A protein surface that mixes strands with loops, and aromatic rings with charged groups, poses an awkward chemical problem. A binder has to cover the greasy parts while making up for the water it strips from the polar ones. Our surface belongs to hisH, a subunit of imidazole glycerol phosphate synthase from Cyanidium caldarium, and our binder is a 121-residue nanobody.

Here is the target: MKNIGIINCGMGNLHSVSNAISNIGFNPVIINASKDLVSFACSALVLPGVGSFDLAIDRLEKKNLIEPVKLWIQEDRPFVGICLGLQLLFEGSDEGSKPGLKIFNGYVSQFKHSLVKKVPHMGWNKLYFNRFNTIDNLVPHYFHYDLQPWAYFVHSYYIEPKDCYTFNTTSLTFYGKQKIVSSISYNNILATQFHPEKSGLFGLFILKRFLSSY

And here is the starting design: EVQLVESGGGLVQAGGSLRLFCAASGFTFSDHFMAWLRQAPGKRREWVAMSGTGGETNYADSVKDRFTISRDNAKNTVSLQMNSLKPEDTAIYFCATEIFFTAKEFYTDYWGQGTQVTVSS

Folding the sequences together gives this model.
């Protein structure tokens, strides 16, 4: 049974993520320091989170996890970002003033009330998949054209990639008049704006398919 | 930057043929699937044909066996051979890429200005 490291940035519901990882046949381990990555011999890393962009960065800094996470990704080791964990991969956020991990070019923006009626975007919403993307290759038999995949969202900010179609955008979602990049994939990175741990069988399937590739 | 320019449209009688062309630039053409969409007056835009990077093709039921999509990676072009044309094929035809699908719907930000095809009886 492979160990999956769940980064504890002091934010979000680690219980839900841990339960999802266990449910799909892996052993979840909590990462509080860089030594935990080595001690547990993790085969993949999950960066979950909800809430404040700056606070998450501060807590990763205090745990000395910024550089180990960047190195993990640079070494092309399996990585999953969930909600805030997707947003932290970018350059920064309207929510705060601290730089993100800068793995991808682009910025995190606040919803505009001219385009959406309610903030946060909270609840189930449908996904539109790109068929030639890594995540599309992971899910082709689970989601045919005739199936409507739904995922659970809870967020007030969304990513605006600078080079949107030079990235592996794997899915889009529409909230009011706002187009949202709802998932991305690049090499051994899977990152979602939705919460796969709260998205029923679809969410568990996505995580299992990705993590089993190793 | 991404540019998709369609050509080859025109007026043709029912039963006739036309060949549409699309010139693409501003992205790595061979890494992306290409598609043709169309929009008849007063109707929603629909997909017509797709050409994948590995040579796979796919067609809407309404044009199956009458239309053939082809691509030329050396010239960055995609074409649509349309045979046995019907008045119902009258539409503006668009070249497109980066299409996202769910159930019976699709979305793309990348499509051209289109070329008019008119089929008279």
């Amino acid at each position: 049974m492979k160990n999956i490291g769940i980064i504890n940035c002091g934010m979000g519901n680690l219980h839900s993520v841990s339960n999802a990882i266990s449910n799909i046949g892996f052993n979840p381990v909590i990462i509080n320091a860089s030594k935990d990555l080595v001690s547990f011999a993790c085969s993949a890393l999950v960066l979950p989170g909800v809430g404040s962009f700056d606070l998450a960065i501060d807590r990763l800094e205090k745990k000395n996890l910024i550089e180990p996470v960047k190195l993990w990704i640079q070494e092309d080791r399996p990585f999953v970002g969930i909600c805030l964990g997707l947003q932290l991969l970018f350059e920064g956020s309207d929510e705060g003033s601290k730089p993100g991990l800068k793995i991808f070019n682009g910025y995190v923006s606040q919803f505009k009330h001219s385009l959406v009626k309610k903030v946060p975007h909270m609840g189930w919403n449908k996904l539109y998949f790109n068929r030639f993307n890594t995540i599309d290759n992971l899910v082709p038999h689970y989601f045919h054209y005739d199936l409507q995949p739904w995922a659970y969202f809870v967020h007030s900010y969304y990513i605006e990639p600078k080079d949107c179609y030079t990235f592996n955008t794997t899915s889009l979602t529409f909230y009011g008049k706002q187009k949202i990049v709802s998932s991305i994939s690049y090499n051994n990175i899977l990152a979602t704006q939705f919460h796969p741990e709260k998205s029923g069988l679809f969410g568990l399937f996505i995580l299992k398919r990705f993590l089993s590739s190793y | 930057e991404v540019q998709l320019v369609e050509s080859g449209g025109g007026l043709v009688q029912a039963g006739g043929s036309l060949r549409l062309f699309c010139a693409a630039s501003g992205f790595t053409f061979s890494d992306h699937f290409m598609a043709w969409l169309r929009q008849a007056p007063g109707k929603r835009r629909e997909w017509v044909a797709m050409s994948g990077t590995g040579g796979e093709t796919n067609y809407a039921d309404s044009v199956k066996d009458r239309f053939t999509i082809s691509r030329d990676n050396a010239k960055n072009t995609v074409s649509l051979q349309m045979n046995s044309l019907k008045p119902e094929d009258t539409a503006i035809y668009f070249c497109a890429t980066e299409i996202f699908f769910t159930a019976k719907e699709f979305y793309t930000d990348y499509w051209g200005q289109g070329t008019q095809v008119t089929v008279s009886s």

Every structure and every change in binding I describe is computed, not measured. Numbering runs sequentially along each chain, with no antibody scheme. Mutations are always in the binder, and each trial builds on the best design so far.

## Trial 1: T102M+A103R

If I had to sum up the prediction for T102M+A103R in a word, it'd be neutral. Both positions lie in CDR3, the third binding loop. The nanobody has no reliable placement on the target with or without these longer side chains, so I have no contacts to interpret. We keep the starting design.

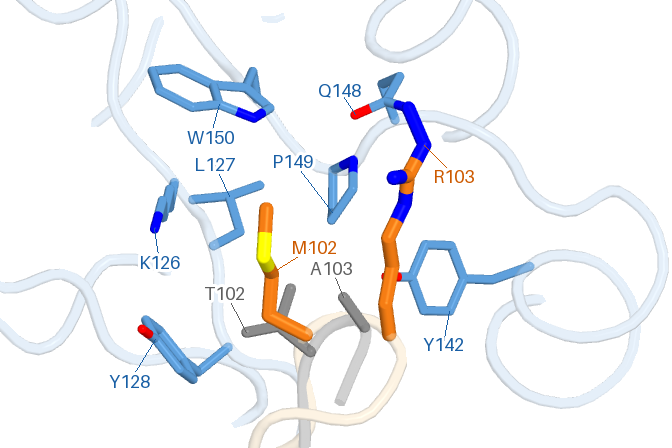
T102M+A103R near target K126, Y128 and Q148, with old side chains in gray, new ones in orange and target residues in blue. Dashes in these pictures mark polar contacts in a single prediction; only those that persist from model to model count as bonds in the text.

## Trial 2: F101R+F106M

The F101R+F106M variant is predicted to bind less strongly than the starting design. It trades two CDR3 rings for a positive charge and a flexible chain. Neither design docks convincingly, so the cause stays open, and we drop the pair.

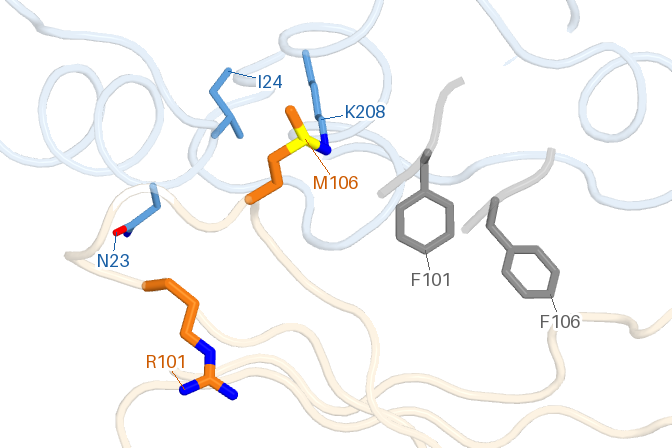
F101R+F106M with target N23, I24 and K208, the old binder overlaid on the new pose.

## Trial 3: F100Y+A103Y

Judged against the starting design, F100Y+A103Y diminishes predicted binding. CDR3 gains a hydroxyl at one position and a whole phenol ring at the other. The placement remains too uncertain to explain the result, and neither mutation stays.

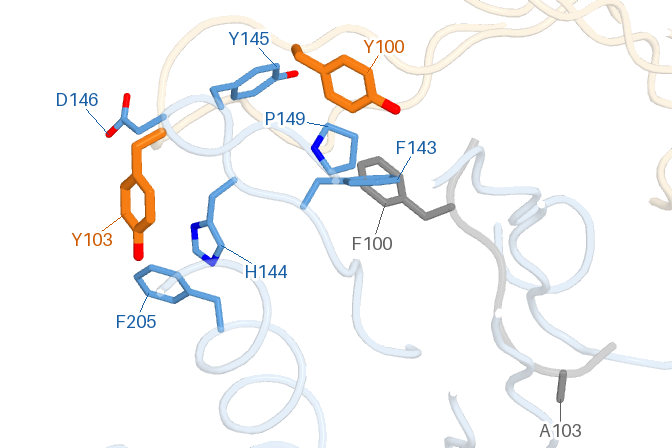
F100Y+A103Y with target F143, Y145 and D146, the old binder overlaid on the new pose.

## Trial 4: G52N+A103G

The sequence containing G52N+A103G is predicted to bind far more tightly, and now we have a credible complex. In CDR2, N52 grazes target F132. In CDR3, G103 makes a hydrogen bond with target loop residue L147, backbone to backbone.

My inference is that glycine, small and flexible, lets the two backbones approach. But the mutations arrive together, so I can't divide the credit. We carry both forward.

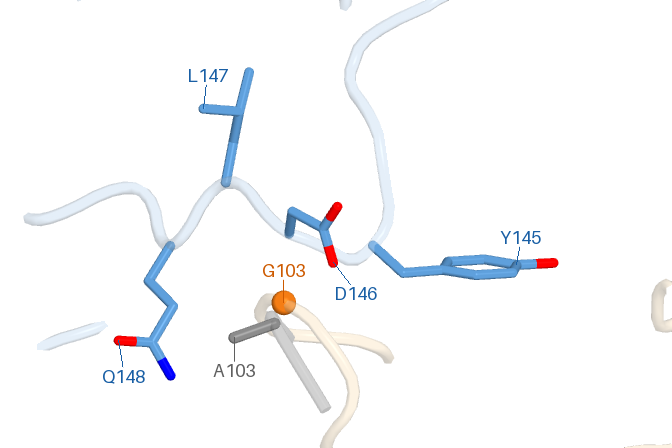
A103G beside target Y145, D146, L147 and Q148.

## Trial 5: N52G+Y107K

My summary of the prediction for N52G+Y107K is short: far worse. Beforehand, N52 brushes target F132, and Y107 in CDR3 rests against target strand residues L172, F174 and K179. Afterwards, the binder has no dependable position.

Lysine removes a ring and could be repelled by target K179, though losing N52 may matter too. We keep neither change.

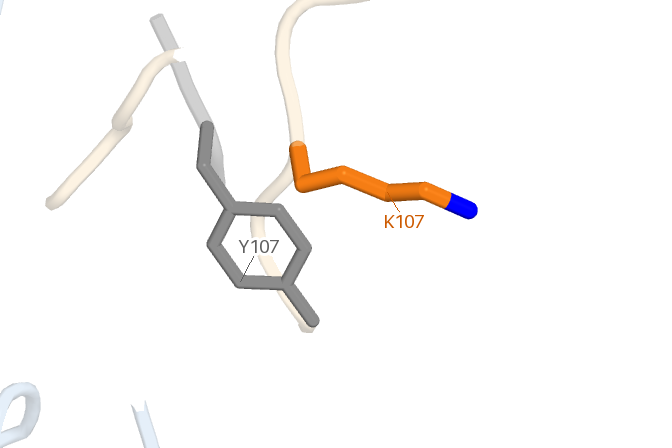
Y107K, with the old binder overlaid on the new pose and no target residues drawn.

## Trial 6: N58Y

When we assess N58Y, the variant is expected to bind about as strongly as the best design so far. N58, in CDR2, only skims target F132 and Y145. Tyrosine packs against that same F132, as binder framework residue W47 now does, but binder E105 loses its hydrogen bond to target Y128. The gains and the loss may cancel, and we don't adopt it.

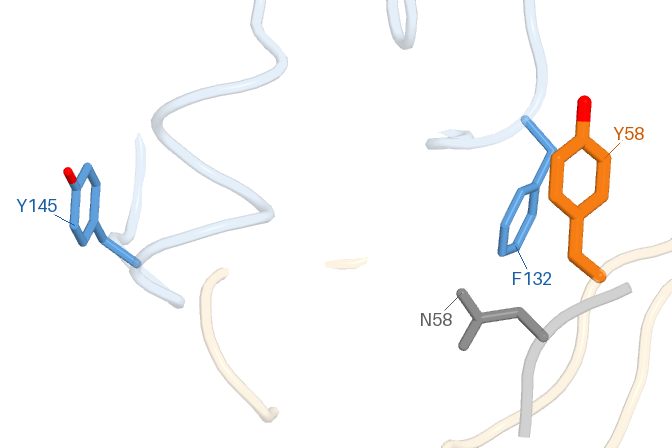
N58Y beside target F132 and Y145.

## Trial 7: N52G+F101N

Against the best design so far, N52G+F101N greatly diminishes predicted binding. F101 in CDR3 has been bonding through its backbone to that of target F129, while packing against target R131 and F132. With its ring gone, along with N52's light touch on target F132, no trustworthy pose remains.

Asparagine can still offer a backbone bond, so I suspect the lost packing, though N52G could also be responsible. We discard both.

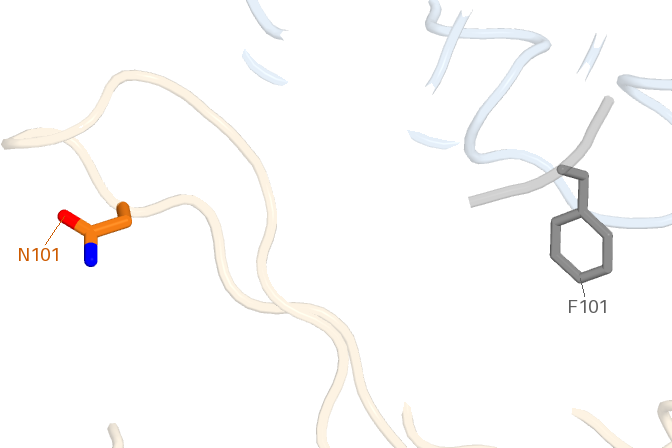
F101N, with the old binder superimposed on the new pose and no target residues drawn.

## Trial 8: F33L

The sequence containing F33L binds with essentially unchanged tightness in the prediction. This CDR1 position lies against target F132 as either phenylalanine or leucine, and binder N58 picks up a hydrogen bond to target Y145. A hydrophobic side chain seems sufficient here, even without a ring. With no clear gain, we retain F33.

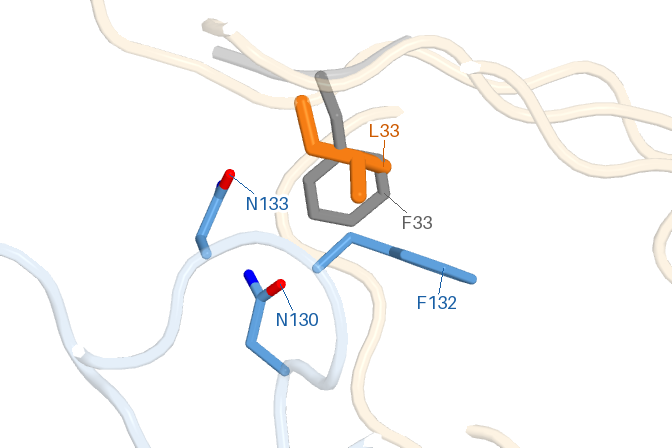
F33L beside target N130, F132 and N133.

## Trial 9: G103R

If I had to sum up G103R, I'd say far worse predicted binding. We go from a backbone hydrogen bond with target L147 to a binder that cannot be placed reliably, and here a single mutation is responsible.

Probably arginine is too bulky, or cannot adopt glycine's backbone shape. Its apparent harmlessness in trial 1 fits, since that design had no settled pose to lose. G103 stays.

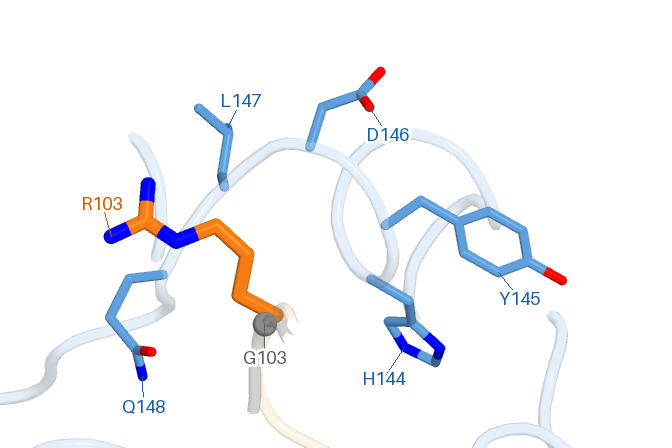
G103R beside the target stretch from H144 to Q148.

## Trial 10: N58D

The N58D variant is predicted to bind more strongly than the best design so far. Where asparagine only brushes target F132 and Y145, aspartate packs against target R131 and F132 and forms a salt bridge with the arginine.

The two side chains are nearly the same size, and tyrosine's extra packing brought no net benefit, so charge is the likely reason. We carry N58D forward.

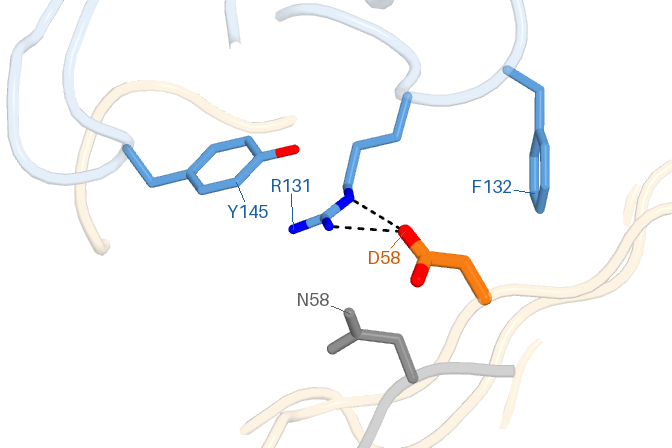
N58D beside target R131, F132 and Y145.

## Trial 11: T57F+F100L

Judged against our D58 design, T57F+F100L confers much weaker predicted binding. In CDR2, T57 grazes target F132, whereas F57 finds no lasting partner. F100 covers target Y128, F129, N130, T169, S171 and L172; leucine no longer reaches T169 or S171.

The wider interface shifts as well. Binder F33, E98 and I99 gain contacts with target N168, F167 and N130, respectively, but binder D31 stops packing against target Y165, and binder E56 and D58 against target F132. Leucine may be too small for this patch, although T57F could share the blame. We reject the pair.

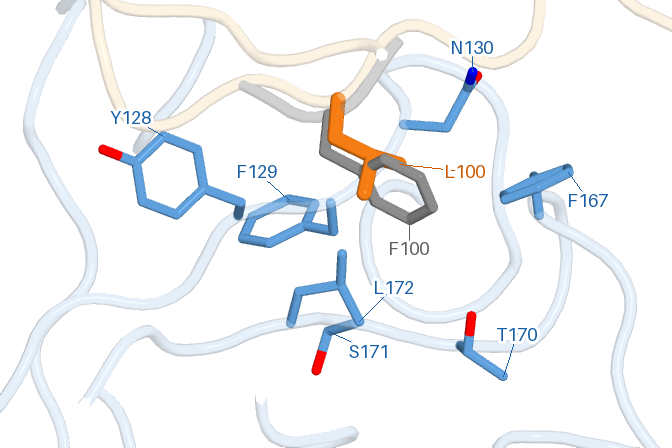
F100L among target Y128, F129, N130, S171 and L172.

## Trial 12: S51I+F100W

The sequence containing S51I+F100W is computed to bind more tightly. Position 51, in CDR2, makes only glancing contact with target F132 either way. W100 meets the same target residues as F100, with a larger ring system.

Binder F33 gains packing against target N133, and the backbone of binder I99 bonds to target N130. In exchange, binder E56 and Y107 lose packing against target F132 and L172, respectively, and binder E105 loses its bond to target Y128. Tryptophan plausibly covers the patch more fully, but its effect isn't isolated. Both mutations go forward.

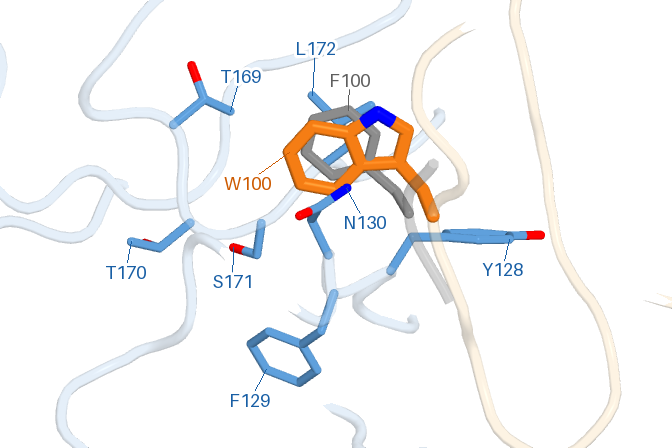
F100W among target Y128, F129, N130, T169, S171 and L172.

## Trial 13: D31T+W100Y

In a word, the prediction for D31T+W100Y is worse. In CDR1, T31 settles against target Y165, which D31 only grazes, and Y100 keeps tryptophan's partners. Binder E105 and Y107 regain the contacts they just lost, but the new ones from F33 and I99 disappear, as does the packing of D58 against target F132.

That partial reversal suggests ring size at position 100 influences how the whole binder sits, though D31T clouds the comparison. We keep D31 and W100.

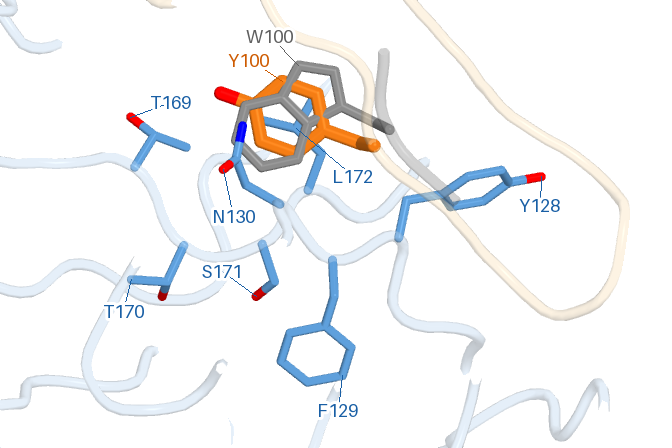
W100Y among target Y128, F129, N130, T169, S171 and L172.

## Trial 14: E98F

Assessed for binding, the E98F variant is predicted to be far weaker than the best design so far. E98 in CDR3 makes only faint contact with target N130, yet with phenylalanine there the docking becomes uncertain. The contacts don't explain so large a loss; perhaps glutamate supports the loop's shape. E98 stays.

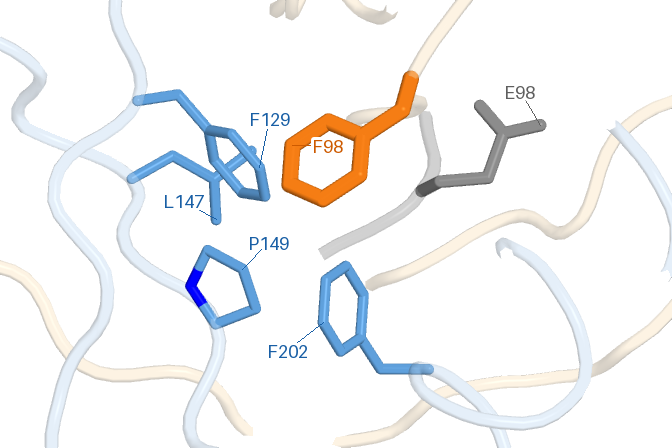
E98F with target F129, L147, P149 and F202, the old binder overlaid on the new pose.

## What the target asks of a binder

The best design overall comes from trial 12. It carries S51I+G52N+N58D+F100W+A103G and is predicted to bind far better than the start, with a confidently modelled interface.

Here is its sequence: EVQLVESGGGLVQAGGSLRLFCAASGFTFSDHFMAWLRQAPGKRREWVAMINTGGETDYADSVKDRFTISRDNAKNTVSLQMNSLKPEDTAIYFCATEIWFTGKEFYTDYWGQGTQVTVSS

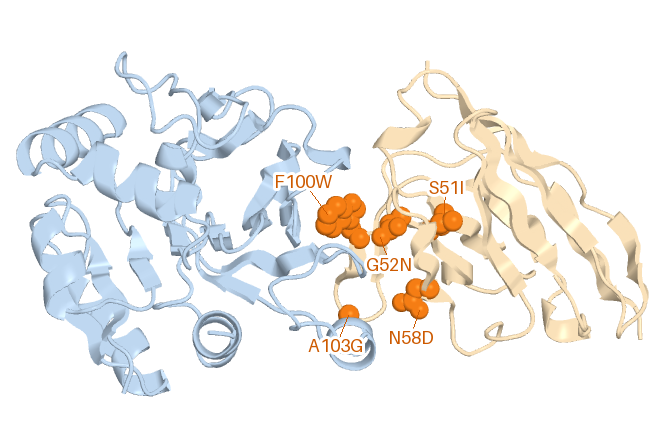
The whole final complex, with the target in pale blue, the binder in pale orange and side chains that differ from the start as orange spheres.

The predictions favor a CDR3 that combines backbone hydrogen bonds with aromatic packing. Binder I99, F101 and G103 bond through their backbones to target N130, F129 and L147, respectively. The favored loop has tryptophan at 100 across the target's strands, phenylalanine at 101 against target R131, glycine at 103, and tyrosine at 107 against target Y128 and F174.

Around target F132, they favor a cradle of binder F33, M50 and N52, with leucine tolerated at 33. They also favor aspartate at 58, opposite target R131. Binder E105 and D109 form further salt bridges with target K126 and K179, though neither is varied here.

The clearest things to avoid are arginine at 103 and phenylalanine at 98. With less certainty, because those mutations come in pairs, the predictions also disfavor a smaller side chain at 100, glycine at 52, and giving up the rings at 101 and 107.